# A nanobody against a Papilio odorant-binding protein

The target is general odorant-binding protein 83a-like from Papilio, the swallowtail butterflies. Its binding site combines a stretch running from Gly at the start of a loop into a short helix, a neighbouring helical face rich in charged residues, and the loop beyond it.

Target sequence: MQISAILICLLVIQGSQVHATFKRGILECVEESKVSPQLVLQVTSGNWDVREDYRLKVWALCLLLKAKMMSKDGVFHLDVALTGVPENERRTVDKAIDDCLYKTIHKPEETAWHFLRCYHKNHPKYSFL

Starting nanobody: DVQLVESGGGLVQPGGSLRLSCAASGRTYSSAYMGWFRQAPGKAREFVVAIRLSGRTDDAVSLEGRFTISRDNAKNTVYLQINSLRPEDTAVYYCASLTGYGPGLASNPSAYDYWGQGTLVTVSS

This is the structural model for those sequences.
């Protein structure tokens, strides 16, 4: 059975929608967390060595919640995070995620901030931001 | 979906050793933990040990280090090495997989999404 070009475009758009939803969450989560927009600008421009701020951690959690990559109880959903990752990169991305989510009991916002910072500082070929 | 098939069970003498295998197939790249559980006749299913993709492990303290888990990611297979076997280790041993990370999740059987059929280990008395 031949998949139509329209169906292929919809599948590509769905992958882009997951990525675009994450990027749209950046601004929505500034409003929800009350974090300084200047601090978020530094982070999204690649500066992850900013002074820690509780509202920045709430912002990080908000992003992961909207993407459904974490639940409110602090569970990180690996299957959701790997959705849209090309098959040939999935093991590398999986490893990078695991390296940033080790056995430590943290509040959900601490886990979210640690994950985002840890993952993106390692300069992976696949980025969520 | 993940499919799990255990093997390596059988009858062994007290003090002996046994190595169980769990071959995983399907969407194994989404498994955050692979774990071993056991269920003795008339008892609740008990956590033994779990391993993450990185090789980090979580194990039941009460088992005194006699149970060692390892993982061969190239073969999508996990192993359970059981040493110094005792009659109370007689149980059906189950392999299971879990797709999330979180505190206390690895030892909670209700958190695991996929289960194998089990393999029986009998330690003669």
């Amino acid at each position: 059975m031949q998949i139509s070009a329209i169906l292929i475009c919809l599948l590509v758009i769905q992958g882009s929608q997951v990525h675009a939803t994450f990027k749209r969450g950046i601004l929505e989560c500034v409003e929800e967390s009350k974090v300084s927009p200047q601090l978020v600008l530094q982070v999204t421009s690649g500066n992850w060595d900013v002074r820690e701020d509780y509202r920045l951690k709430v912002w990080a959690l908000c992003l992961l919640l909207k993407a459904k990559m974490m639940s409110k109880d602090g569970v990180f959903h690996l299957d959701v995070a790997l959705t849209g990752v090309p098959e040939n990169e999935r093991r590398t991305v999986d490893k990078a995620i695991d390296d940033c989510l080790y056995k430590t009991i943290h509040k959900p916002e601490e886990t979210a901030w640690h994950f985002l910072r840890c993952y993106h500082k390692n300069h992976p070929k696949y980025s969520f931001l | 979906d993940v499919q799990l098939v255990e093997s390596g069970g059988g009858l062994v003498q007290p003090g002996g050793s046994l190595r169980l295998s769990c071959a995983a197939s399907g969407r194994t790249y989404s498994s955050a933990y692979m774990g071993w559980f056991r269920q003795a006749p008339g008892k609740a299913r008990e956590f033994v040990v779990a391993i993450r993709l990185s090789g980090r492990t979580d194990d039941a303290v009460s088992l005194e280090g006699r149970f060692t888990i390892s993982r061969d990611n190239a073969k999508n297979t996990v192993y359970l090495q059981i040493n110094s076997l005792r009659p109370e280790d007689t149980a059906v041993y189950y392999c299971a997989s879990l797709t999330g990370y979180g505190p206390g999740l690895a030892s909670n059987p209700s958190a695991y999404d996929y289960w194998g059929q089990g393999t029986l280990v009998t330690v003669s008395s």

Residues are numbered sequentially along each chain, not by an antibody scheme. All structures and binding effects here, however plausible, are predictions rather than measurements.

At the start, the binder's CDR1 lies against target Leu78, Asp79, Leu82 and Arg90, CDR2 surrounds target Asp98, and CDR3 follows target Val75 to Leu78. Each round mutates the parent sequence, meaning the best design so far.

## CDR3 and CDR2 at the target's aspartates

Round 1 tests T99R in CDR3, and this variant is predicted to be a stronger binder than the parent sequence. Binder Thr99 makes a backbone-to-backbone hydrogen bond with target Leu78. Arginine keeps it, packs against target Asp79 and forms a salt bridge there. That charge pairing probably outweighs the loss of a hydrogen bond from binder Arg52 to the backbone of target Leu101. T99R is carried forward.

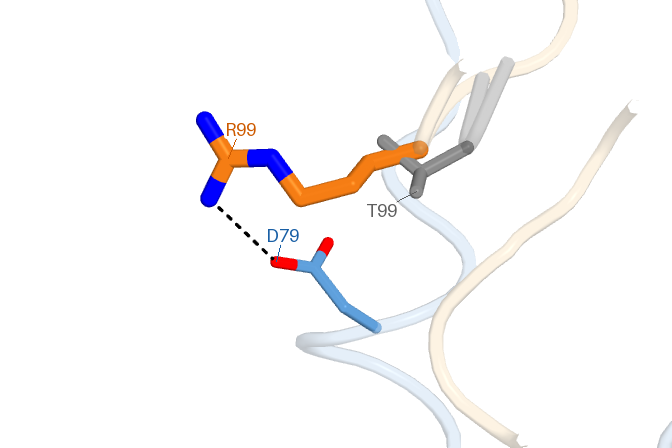
T99R beside target Asp79, with the old side chain gray, the new one orange and target residues blue. Dashes in these pictures mark polar contacts in a single prediction; the description keeps to bonds found in a majority of the models.

Round 2 makes R56E in CDR2, and predicted affinity goes down. In the parent sequence, Arg56 forms salt bridges with target Asp98 and Asp99 and rests on Tyr102. The variant has no reliable pose, but glutamate would plausibly replace attraction to these acids with repulsion. Arg56 stays.

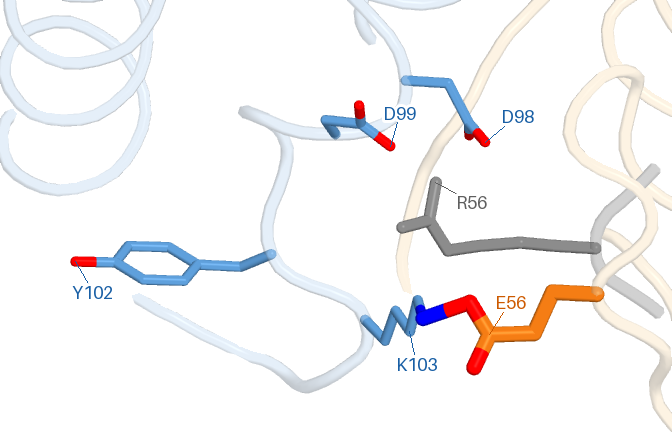
R56E with target Asp98, Asp99, Tyr102 and Lys103.

Round 3 combines L53G and R56Q, and the variant loses heavily to the parent sequence on predicted affinity. Glycine removes the CDR2 side chain that lies against target Asp94, while neutral glutamine cannot make the salt bridges of Arg56. Either could matter, and no dependable structure emerges to separate them. Both are discarded.

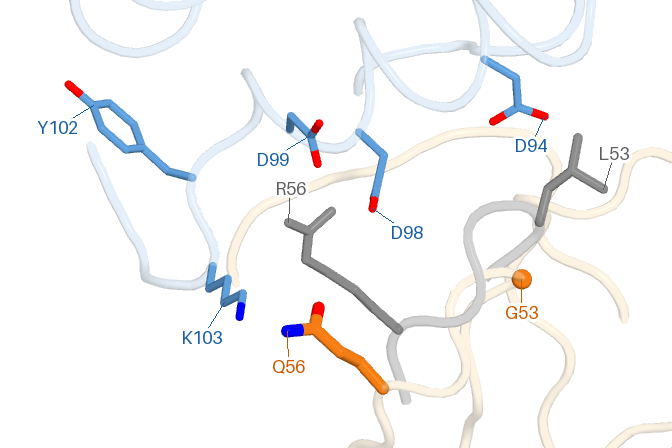
L53G and R56Q near target Asp94, Asp98, Asp99 and Tyr102.

## CDR3 along the Val75 loop

Round 4 introduces L105Y, and the binder's modelled hold on the target loosens sharply. Leu105 makes a hydrophobic contact with target Val75. The variant cannot be placed with confidence, though a long aromatic side chain with a polar tip may fit poorly against this small nonpolar patch. Leucine is retained.

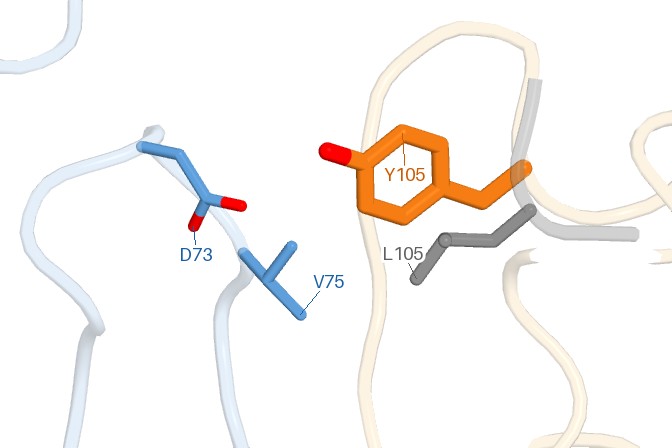
L105Y with target Asp73 and Val75.

Round 5 compares Y101P with the parent sequence, and its computed binding is far worse. Binder Tyr101 packs against target Phe76 and Leu78 and shares a backbone hydrogen bond with Phe76. Proline has neither the aromatic ring nor a backbone NH, so it could disturb both kinds of contact. Its pose is uncertain, and the mutation is dropped.

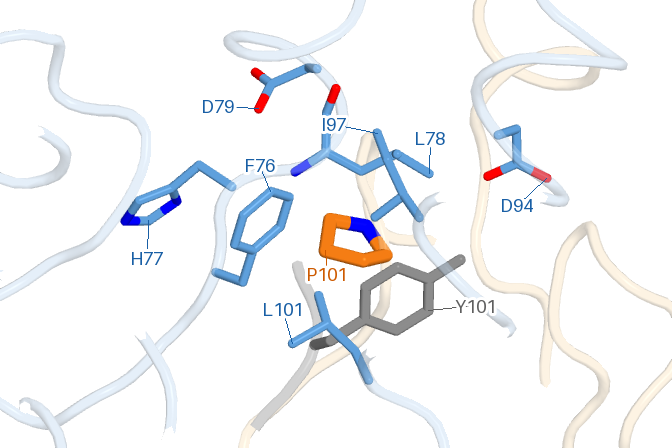
Y101P laid onto the parent's pose, near target Phe76, Leu78 and Leu101.

## CDR1 against the helices

Round 6 tests S30G, and this variant is predicted to be a much stronger binder than the parent sequence. Ser30 touches target Asp79, whereas Gly30 uses its backbone to hydrogen bond with target Asp94. Binder Tyr29 gains a hydrogen bond to target Arg90, and binder Arg52 gains bonds to the backbone of target Asp98 and Leu101. Binder Ala32 and Ser54 lose their packing against Leu78 and Asp98, respectively.

Glycine allows close approach and unusual backbone angles, so removing a side chain may let the loops settle better. S30G joins T99R in the parent sequence.

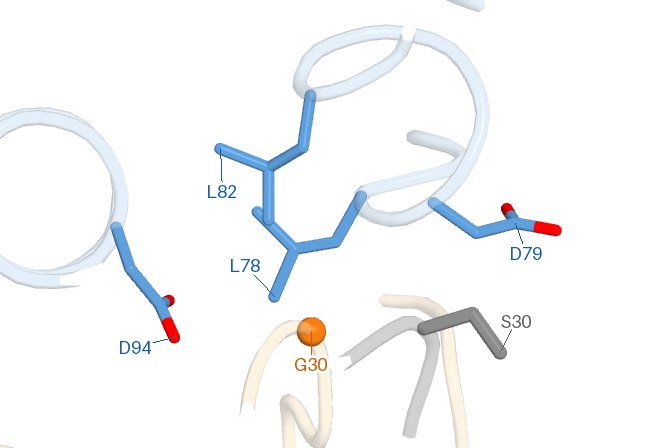
S30G among target Leu78, Asp79, Leu82 and Asp94.

Round 7 makes G30K, and predicted affinity falls steeply. Lysine might seem well suited to nearby acids, yet it only packs against target Asp79, and the backbone bond to Asp94 disappears. Binder Arg52 also loses its bond to the backbone of target Asp98, and binder Leu53 leaves target Lys95. Room appears to matter more than charge here, and Gly30 stays.

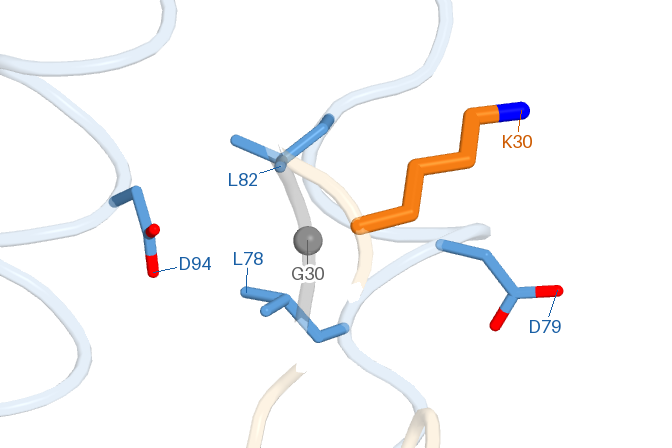
G30K among target Leu78, Asp79, Leu82 and Asp94.

Round 8 introduces Y29F, which loses by a wide margin on predicted affinity. Binder Tyr29 packs against target Leu82 and Arg90 and hydrogen bonds to Arg90. Phenylalanine removes only the hydroxyl, suggesting that this polar group matters, although there is no trustworthy pose to confirm it. Tyrosine is kept.

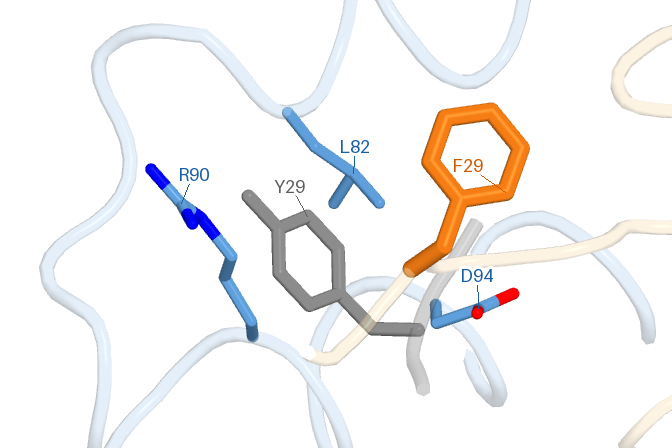
Y29F with target Leu82, Arg90 and Asp94.

## Close approaches in CDR3 and CDR1

Round 9 pairs G100E with G102L, and the modelled hold loosens greatly. Binder Gly100 just grazes target Phe76 and Leu78, while Gly102 grazes target Gly74 and Thr104. The mutations add charge and bulk on either side of Tyr101, but the complex is too uncertain to show which does the damage. Neither is adopted.

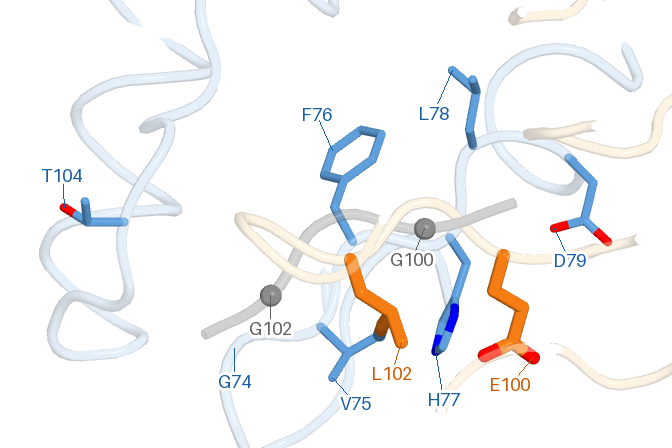
G100E and G102L near target Gly74 to Asp79 and Thr104.

Round 10 compares G102N with the parent sequence, and its computed binding is much worse. Gly102 makes little contact, so the drop is hard to explain through lost interactions, and the variant has no well-defined pose. The loop may need glycine's small size or flexibility here. Gly102 remains.

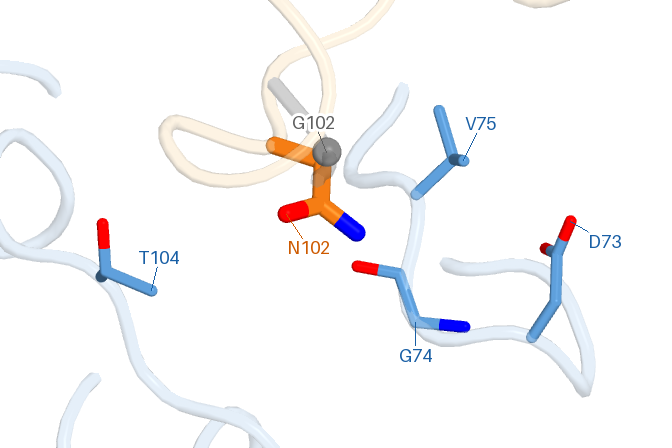
G102N with target Asp73, Gly74, Val75 and Thr104.

Round 11 tests Y29S in CDR1, and this variant is predicted to be a far weaker binder than the parent sequence. Serine still touches and hydrogen bonds to target Arg90, but no longer reaches Leu82. The bond from binder Gly30 to target Asp94 is lost, as are those from binder Arg52 to the target backbone.

New contacts, from binder Tyr101 to target Asp94 and binder Pro103 to target Ile105, do not compensate. Taken with Y29F, this suggests that the position needs both ring and hydroxyl, and Tyr29 stays.

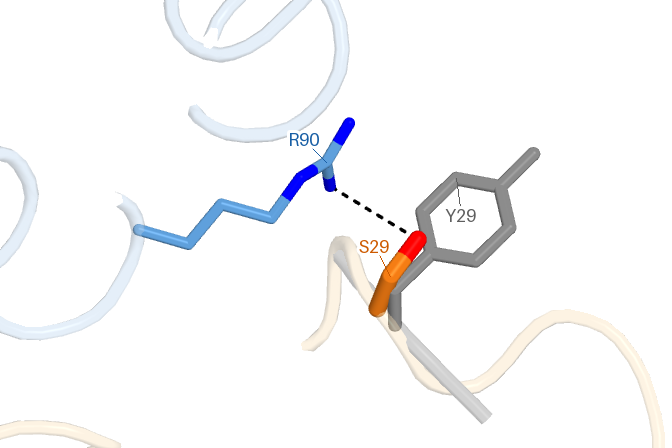
Y29S beside target Arg90, with the old binder laid onto the new pose.

Round 12 makes Y101E in CDR3, and predicted affinity drops sharply. By now binder Tyr101 packs against target Phe76, Leu78, Asp98 and Leu101 and hydrogen bonds to Asp98, alongside its backbone bond to Phe76. No convincing pose is found for glutamate, which would bring a negative charge among hydrophobic residues and close to an acid. As with proline, losing the ring is a likely cost, and the mutation is rejected.

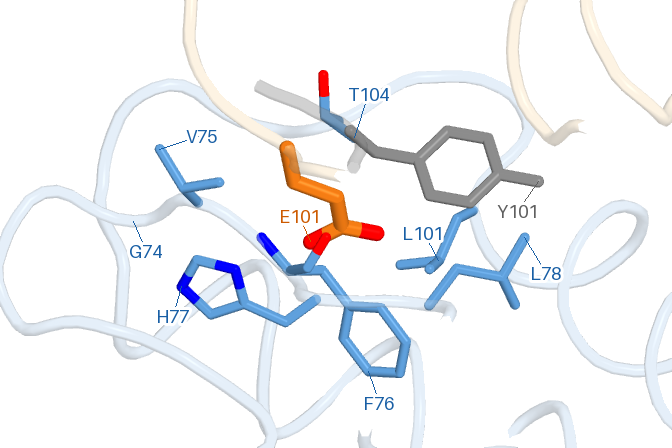
Y101E laid onto the parent's pose, near target Phe76, Leu78 and Leu101.

Round 13 introduces A32N in CDR1, which loses badly on predicted affinity. Binder Ala32 only brushes target Leu78 and Asp98. A larger, polar side chain may crowd the leucine, but the variant's placement is unreliable and the contacts do not settle the cause. Alanine stays.

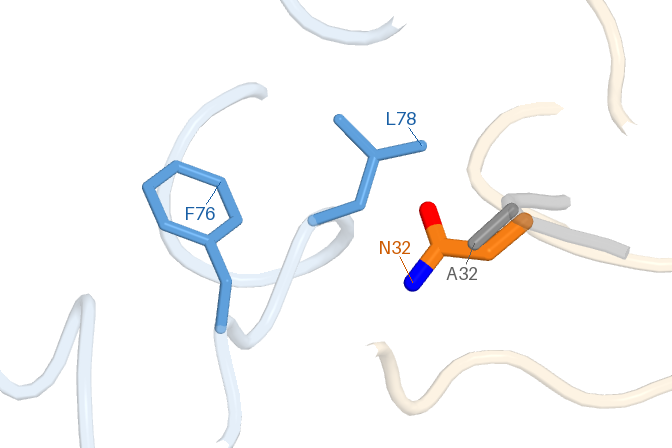
A32N with target Phe76 and Leu78.

## The loops facing Val75 and the Arg90 helix

Round 14 combines G100L and L105I in CDR3, and the modelled hold on the target tightens. Where Gly100 hardly meets the target, Leu100 packs against target Val75 and His77. Binder Ile105 keeps the Val75 contact that leucine makes. Added hydrophobic packing is a reasonable explanation, but neither mutation is tested alone, so the credit belongs to the pair. Both enter the parent sequence.

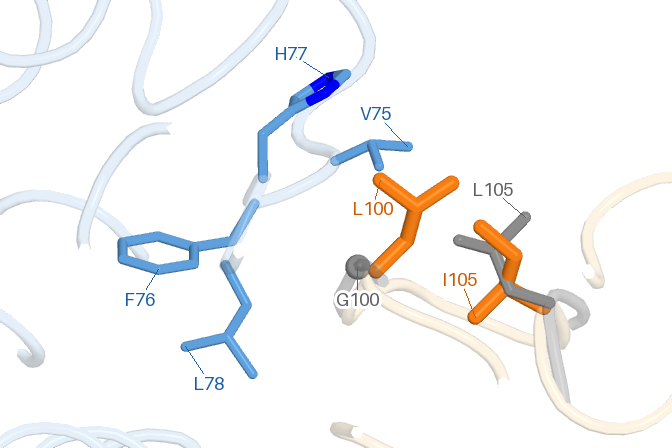
G100L and L105I with target Val75, Phe76, His77 and Leu78.

Round 15 compares Y29K with the parent sequence, and its computed binding is far worse. Binder Tyr29 now packs against target Leu82, Arg90 and Arg91 and hydrogen bonds to Glu87 and Arg90. Lysine might pair with the glutamate, but it lacks the ring and puts a positive charge near the arginines. The variant yields no credible pose, and Tyr29 is retained.

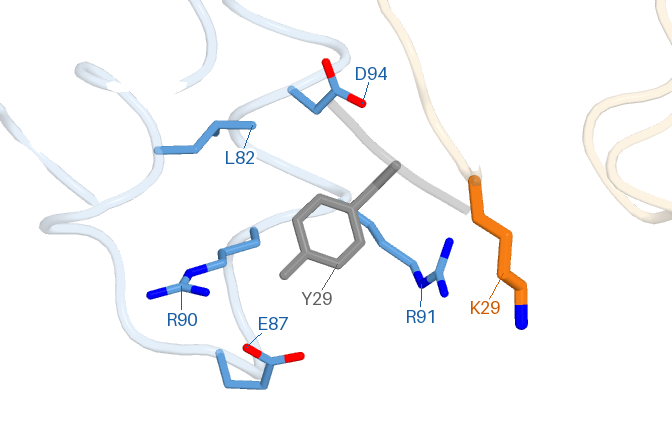
Y29K laid onto the parent's pose, among target Leu82, Glu87, Arg90, Arg91 and Asp94.

Round 16 tests G102A, and this variant is predicted to be a weaker binder than the parent sequence. Alanine grazes target Val75 instead of Thr104, and the whole binder shifts. Binder Arg52 gains packing on target Leu78 and a salt bridge to Asp94, which binder Ser54 also hydrogen bonds. In exchange, binder Thr28 loses its bond to target Arg91, and Tyr29 loses its Leu82 packing and Arg90 bond. Even a methyl group seems enough to unseat CDR1, so Gly102 stays.

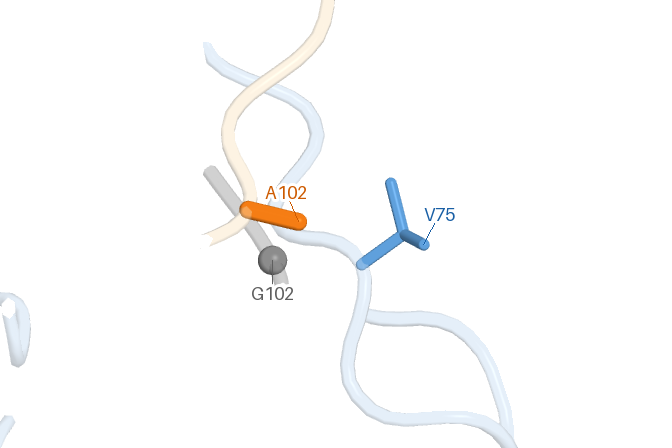
G102A beside target Val75.

Round 17 makes G30K in the updated parent sequence, and predicted affinity goes down steeply. This time the variant has no reliable pose. As in round 7, lysine probably disrupts the close approach that lets the Gly30 backbone bond to target Asp94. The mutation is discarded.

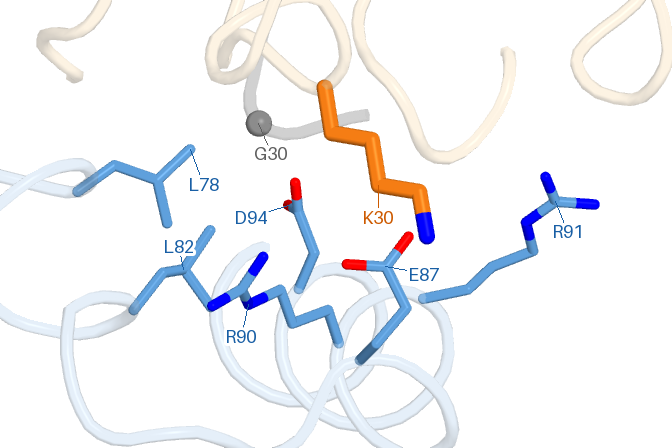
G30K near target Leu78, Leu82, Arg90 and Asp94.

## What this target wants from a binder

The best design comes from round 14 and carries S30G, T99R, G100L and L105I. It is predicted to bind far better than the starting nanobody, with a confidently modelled interface.

Final sequence: DVQLVESGGGLVQPGGSLRLSCAASGRTYGSAYMGWFRQAPGKAREFVVAIRLSGRTDDAVSLEGRFTISRDNAKNTVYLQINSLRPEDTAVYYCASLRLYGPGIASNPSAYDYWGQGTLVTVSS

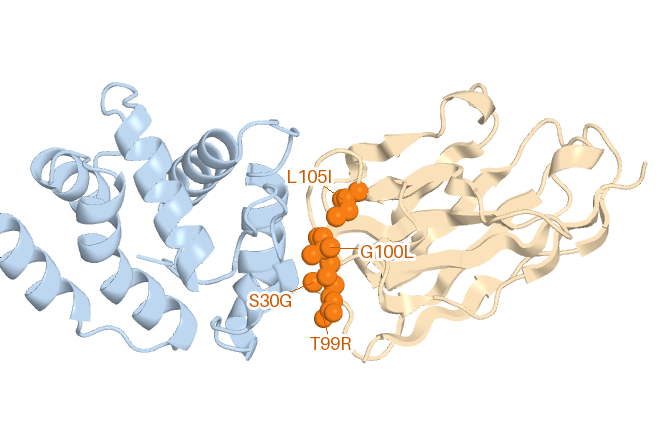
The final complex, with the target pale blue, the binder pale orange and side chains that differ from the start as orange spheres.

The predictions favor tyrosine at binder positions 29 and 101, where one side chain supplies both broad packing and hydrogen bonding. Tyr29 meets target Leu82, Glu87, Arg90 and Arg91, while Tyr101 lies among target Phe76, Leu78, Asp98 and Leu101.

They also favor positive charge toward the target's acids, with binder Arg99 at Asp79 and Arg52 at Asp98, supported by Leu53 and Ser54. Arginine is preferred to glutamate at 56, although it makes no clear contact in the final model. Around target Val75, the aliphatic pair Leu100 and Ile105 is favored.

Small residues belong where the binder backbone comes close: glycine at 30 and 102, and alanine at 32. The predictions argue against enlarging these, replacing either tyrosine, putting tyrosine at 105, or pointing an acid at target Asp98 and Asp99.